# Designing a minibinder for a bacterial PIN domain-containing protein

The target is a PIN domain-containing protein from bacteria.

Target sequence: MFFSAASLWEISIKAARHPDTFKVDPRRMRRNLLNNGWLELPVTSEHGVATFDLPQIHKDPFDRILVAQAMVEGFALLTADAVLATYGSPVVEV

Starting binder sequence: QFAILFPKKSKSSDVEFIFARALVLVITNGIEGDEEEIIKRLRKKAKGFSEELIKEAEEFIKEGIKILKGDDDDINEILKLFREYIERLQQ

Predicted structure:
Amino acid sequence: MFFSAASLWEISIKAARHPDTFKVDPRRMRRNLLNNGWLELPVTSEHGVATFDLPQIHKDPFDRILVAQAMVEGFALLTADAVLATYGSPVVEV
Amino acid sequence: QFAILFPKKSKSSDVEFIFARALVLVITNGIEGDEEEIIKRLRKKAKGFSEELIKEAEEFIKEGIKILKGDDDDINEILKLFREYIERLQQ
Repeated sequence: MFFSAASLWEISIKAARHPDTFKVDPRRMRRNLLNNGWLELPVTSEHGVATFDLPQIHKDPFDRILVAQAMVEGFALLTADAVLATYGSPVVEV
Repeated sequence: QFAILFPKKSKSSDVEFIFARALVLVITNGIEGDEEEIIKRLRKKAKGFSEELIKEAEEFIKEGIKILKGDDDDINEILKLFREYIERLQQ
């Protein structure tokens, strides 16, 4: 299984903005994912460019880069977000 | 928002797929969501998996929610639990 560098970036932003309510340390999160056999997917310029082709369904740049990464790499993106799932394949609503 | 990137081209086992879905549900909905509703959501999308496997994923959801609502909501403990289930069920 893979986690995106963009997801850790989003976590870093949330932790900085909501230190009292969002107590996730992104450094520890990354180490814990790697120690439990997860693979890191870096964000590349190819992923960035691929966001240009996405429909304007979802405006959050972190969600858009995740969809673009899934399309470029041939991965399924599993999410609980019903709005994000309206992109269709490769997004899979859980 | 938590999301998992899952390779379509590799033959992932039924174990990996159902537990990846369960993990997303626990992390996204486990603190504020209703446990019974989360389990219903898992079952709704689990048609085609064995009942034994679905029940294992339900137990993982229950245990994961307990961890999130416990003394320290430590995602690391949920990731460790996830790995332990996957390793045991793929023997």

All structures are computed, and each change in binding reflects a model's assessment of the interface rather than a measurement.

## The binder's N-terminal region and first two helices

V24, in the binder's first helix, rests against target T79 and V94. What does V24Q do?

Prediction: Predicted affinity is about the same, and the starting design remains the parent sequence. Glutamine keeps these contacts and reaches target L78, while binder Q1 loses hydrogen bonds, so gains and losses may cancel.

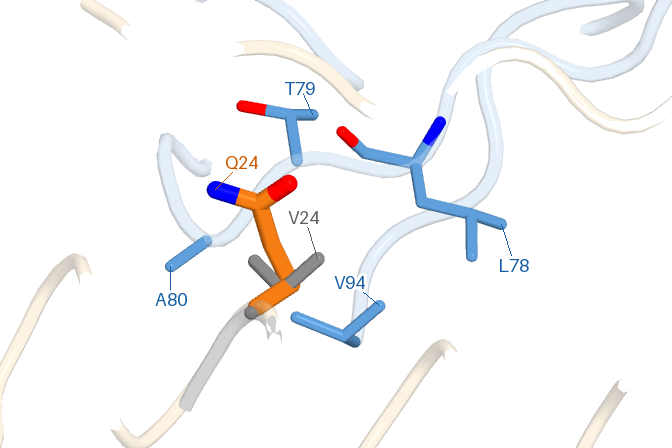
V24Q beside target L78, T79, A80 and V94, with the old side chain gray, the new one orange and target residues blue. The close-ups each come from a single predicted structure, whose polar contacts are dashed; the text counts only contacts that most of the models share.

Binder F2, in the N-terminal loop, only grazes target M29, W38 and L78. How does F2L fare?

Prediction: Predicted binding hardly changes, and the mutation is dropped. Leucine settles against target L33, apparently to little advantage.

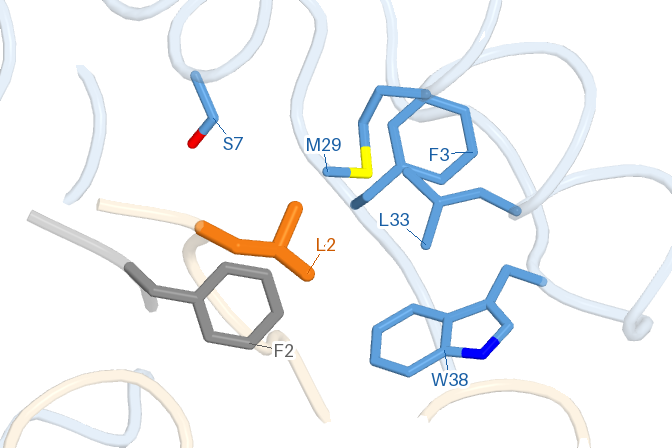
F2L with target F3, M29, L33 and W38.

K45, in the binder's second helix, hydrogen-bonds to the backbone of target E93. Does K45N matter?

Prediction: The mutant is expected to bind much like the parent sequence, which stays. Asparagine bonds to the backbone of target V94 instead, probably an even trade.

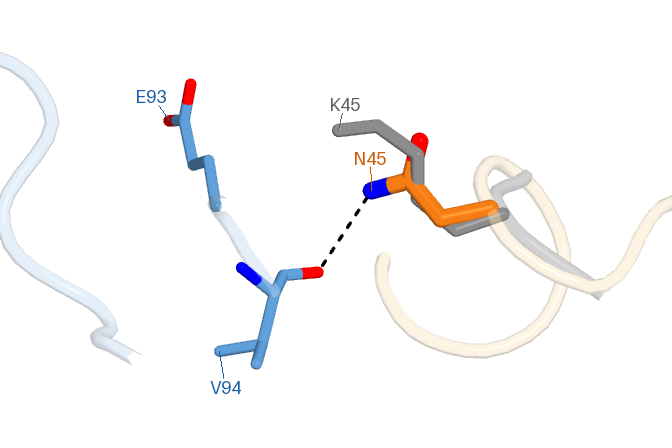
K45N near target E93 and V94.

Binder K8 sits in a loop and leans on target F75. What follows from K8V?

Prediction: Predicted affinity holds steady, so lysine stays. Valine touches target G74, F75 and A76 and forms a backbone hydrogen bond with G74, but binder Q1 loses hydrogen bonds, perhaps offsetting the gain.

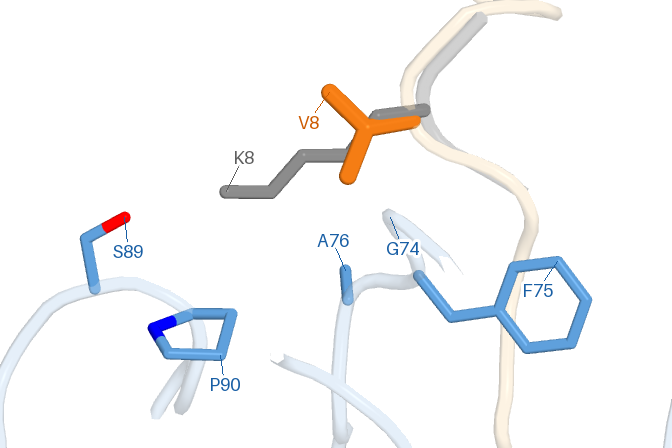
K8V alongside target G74, F75 and A76.

R21, in the binder's first helix, hydrogen-bonds to the backbone of target E93 and lies against V94. What is the effect of R21Q?

Prediction: Predicted binding is essentially unchanged, and arginine is retained. Glutamine loses the bond but still touches V94, suggesting that the bond is dispensable in this parent sequence.

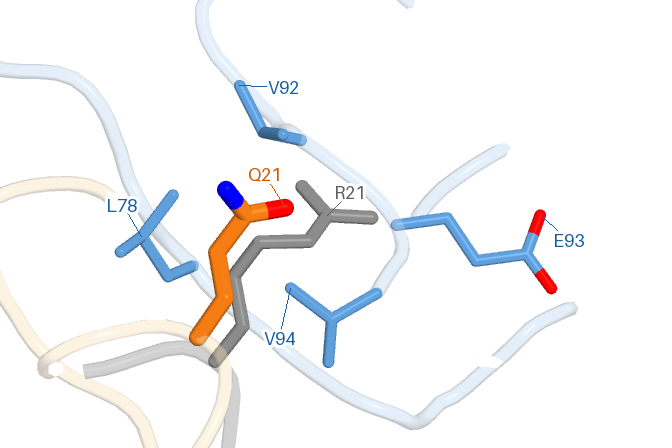
R21Q with target L78, V92, E93 and V94.

A3, in the binder's N-terminal loop, makes only glancing contact with target L66, L77 and L78. How does A3V compare?

Prediction: This mutant is predicted to bind more tightly and becomes the parent sequence. Valine packs against target L66, L77 and T79. Its branched side chain probably fills a largely hydrophobic space that alanine leaves open.

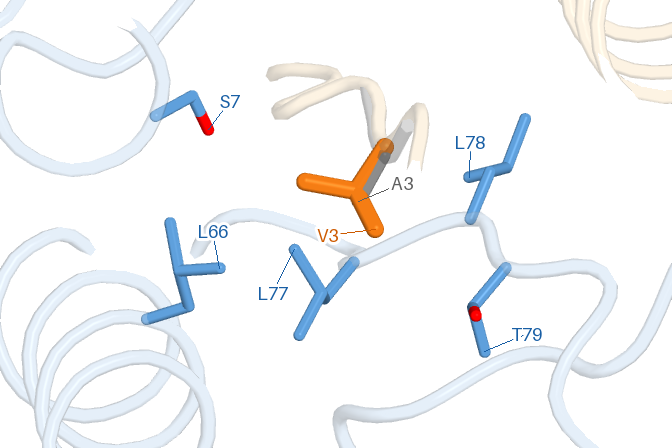
A3V among target L66, L77, L78 and T79.

Binder R21 now both touches target V94 and hydrogen-bonds to its backbone. What happens with R21M?

Prediction: Predicted affinity stays level, and the mutation is not kept. Methionine gives up the bond but preserves the V94 contact, which may be enough here.

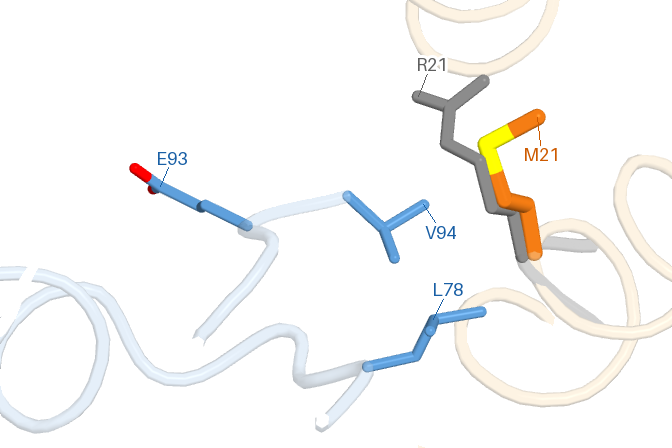
R21M near target L78, E93 and V94.

## The binder's strand

I4, in the binder's strand, touches target W38 and pairs through its backbone with target L78. What does I4V change?

Prediction: Predicted affinity is higher, and the parent sequence now carries A3V/I4V. Valine makes the same contacts, so they do not explain the gain. A smaller side chain that still suits a strand may simply fit more easily.

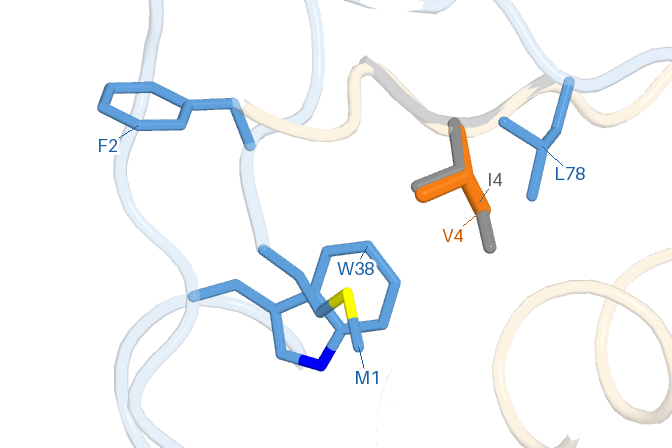
I4V with target M1, F2, W38 and L78.

Binder L5 forms a backbone hydrogen bond with target F2 and nestles among F2, S4, L41, A70, F75 and L77. How does this site respond to L5F?

Prediction: Predicted binding is comparable, so leucine stays. The ring keeps those contacts and adds target L66 and Q69. The site seems to have room for it, but leucine may already bury the surface that matters.

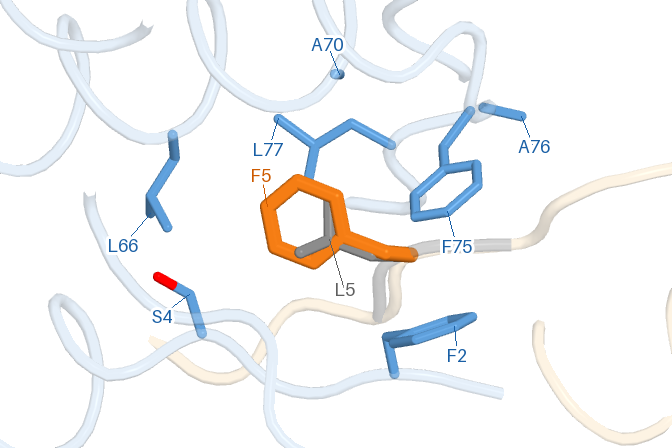
L5F among target F2, S4, L66, A70, F75 and L77.

## Helix and loop contacts flanking the strand

D73, in a binder loop, forms a salt bridge with target R28. What is expected of D73E?

Prediction: Expected affinity barely moves, and the parent sequence stands. Glutamate keeps the charge but makes no stable target contact, which suggests that the bridge contributes little.

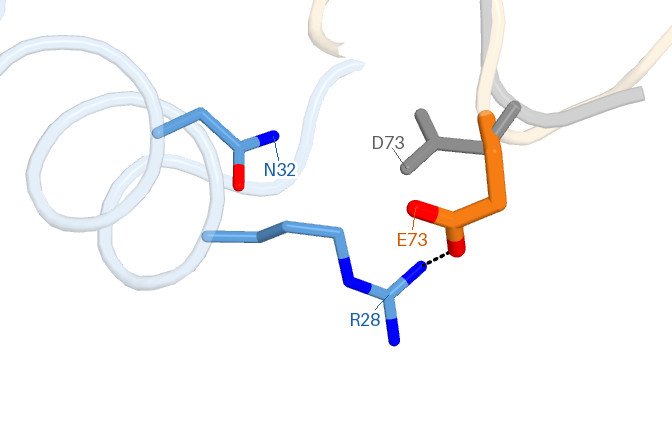
D73E near target R28 and N32.

Binder R21 still lies against target V94 and bonds to its backbone. How does R21F fare?

Prediction: The mutant is predicted to bind more weakly and is discarded. Phenylalanine touches V94 but cannot make the hydrogen bond. Binder L5 and V24 also lose contact with target L41 and T79, respectively, so the ring may disturb the wider fit.

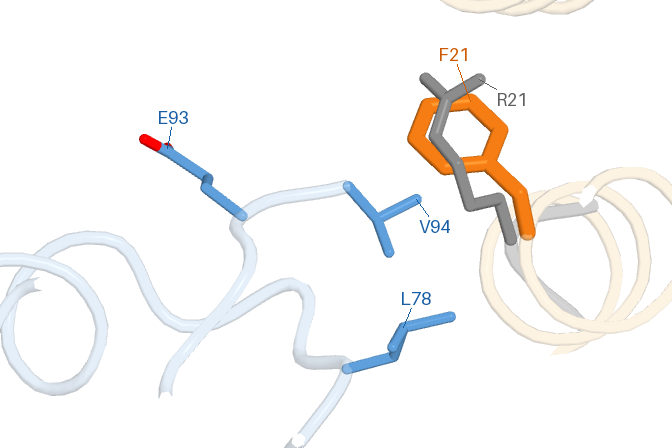
R21F with target L78, E93 and V94.

L23, in the binder's first helix, rests on target W38. What does L23H do?

Prediction: The mutation is expected to reduce affinity, so leucine remains. Histidine still meets W38, but its polar ring is probably a poorer partner for this hydrophobic surface. Binder V3 and L5 also lose contact with target T79 and F75, respectively.

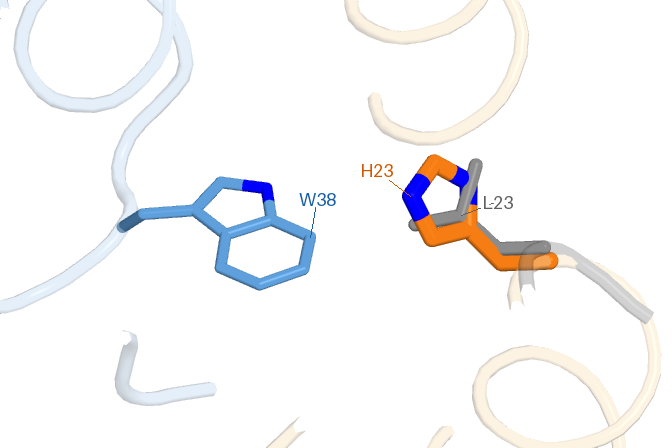
L23H beside target W38.

K80, in the binder's fourth helix, just brushes target N36. Does K80T make a difference?

Prediction: Predicted binding is much the same, and lysine is kept. Threonine is equally distant, so this position probably has little role at the interface.

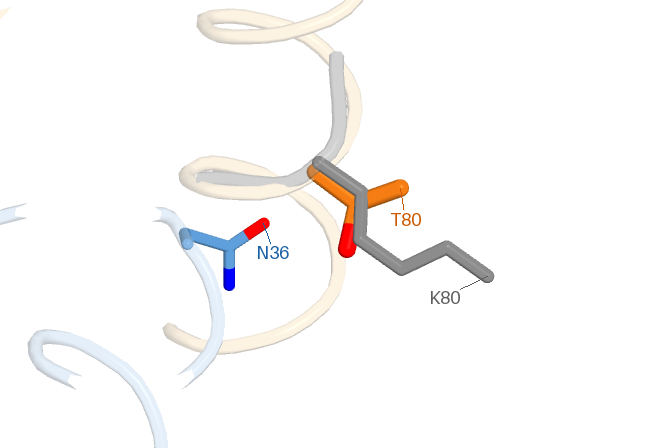
K80T near target N36.

The parent sequence has acquired I4V since methionine was tried at binder position 21, where arginine still touches and bonds to target V94. What does R21M do in this background?

Prediction: Predicted affinity is lower, and arginine stays. As before, methionine keeps the V94 contact and loses the hydrogen bond, so these changes cannot explain the different outcome. This time binder V3 also loses target T79. Tolerance at position 21 may depend on the rest of the sequence.

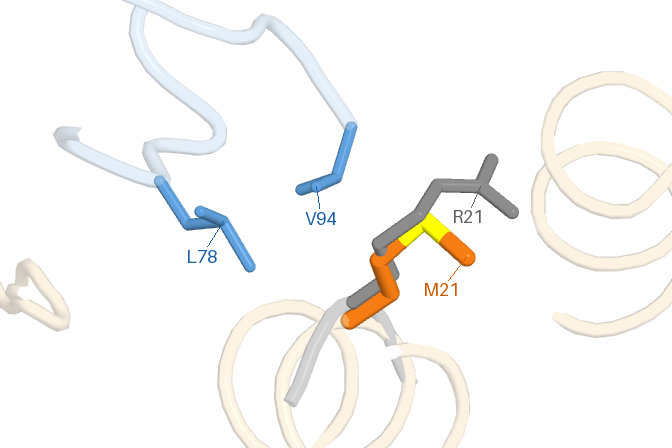
R21M with target L78 and V94.

## Contacts around target M1 and M29

F6, in the binder's strand, touches target M1 and pairs through its backbone with target A76. What is the outcome of F6M?

Prediction: Predicted binding is much stronger, and A3V/I4V/F6M becomes the parent sequence. Methionine keeps both interactions and reaches target L78, which binder V24 now touches too. A flexible hydrophobic chain probably fits between M1 and L78 better than a rigid ring.

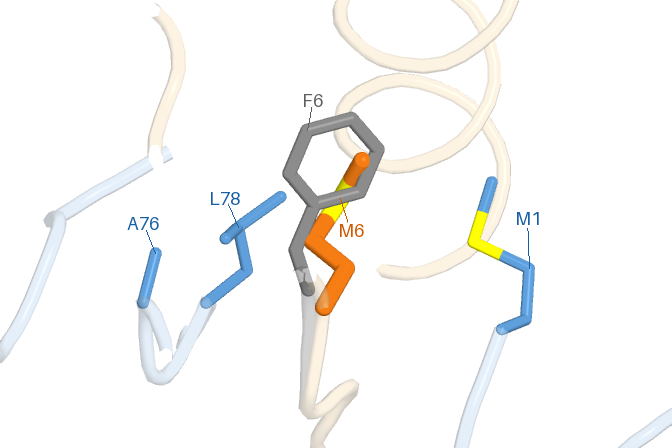
F6M with target M1, A76 and L78.

Binder M6 now contacts target M1 and L78 and bonds to the A76 backbone. How does M6S compare?

Prediction: This mutant is predicted to bind far more weakly, so methionine is retained. Serine preserves the backbone bond but loses both side-chain contacts. Strand pairing alone appears insufficient without a hydrophobic group filling this space.

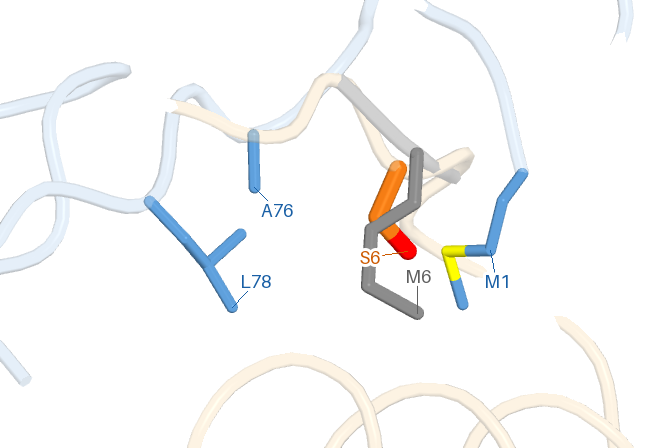
M6S with target M1, A76 and L78.

I75, in the binder's fourth helix, lies against target M29. What comes of I75F?

Prediction: Predicted affinity is similar, and the mutation is not carried forward. Phenylalanine also reaches target L33, while binder R83 loses contact with target N36. Either hydrophobic side chain seems adequate here.

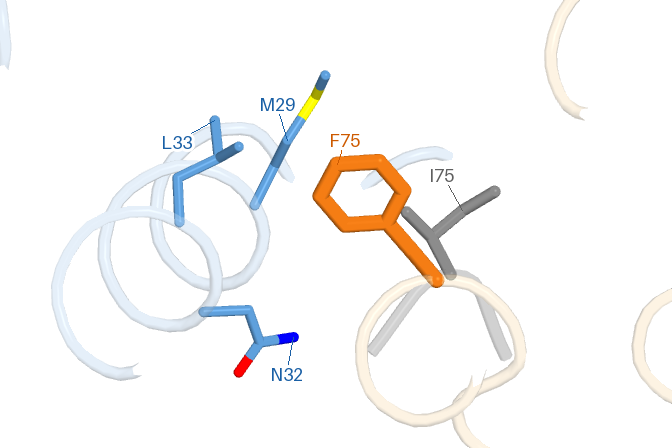
I75F near target M29, N32 and L33.

## What the target wants from a binder

The best design carries A3V/I4V/F6M and is predicted to bind much more tightly than the starting design, with a confidently modelled interface.

Final binder sequence: QFVVLMPKKSKSSDVEFIFARALVLVITNGIEGDEEEIIKRLRKKAKGFSEELIKEAEEFIKEGIKILKGDDDDINEILKLFREYIERLQQ

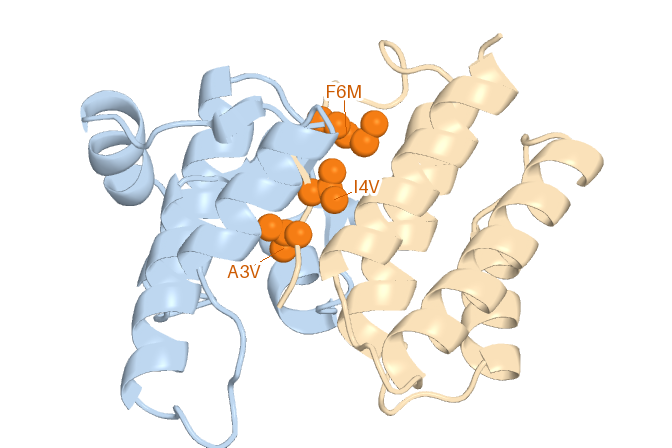
The whole final complex, with the target pale blue, the binder pale orange and side chains that differ from the start as orange spheres.

The predictions favor a binder strand that pairs with the backbones of target F2, A76 and L78 and carries well-fitted hydrophobic side chains. At binder position 3, just before the strand, they favor valine against target L66, L77 and T79. At position 4, beside target W38, valine is preferred to isoleucine, and position 5 accepts leucine or phenylalanine. Position 6 shows the largest effects, favoring methionine against target M1 and L78.

Around the strand, the predictions favor keeping binder L23 on target W38 and binder R21 at the target's C-terminus. Binder L79 and F82 also cover W38 in the model, but their importance is untested. The substitutions tried at binder positions 2, 8, 24, 45, 73, 75 and 80 leave predicted affinity about the same.

The predictions argue against serine at binder position 6, histidine at 23 and phenylalanine at 21, as well as methionine at 21 once I4V is present. Extra contacts alone do not reliably raise predicted affinity: the gains come from adjusting side-chain size and shape in and beside the paired strand.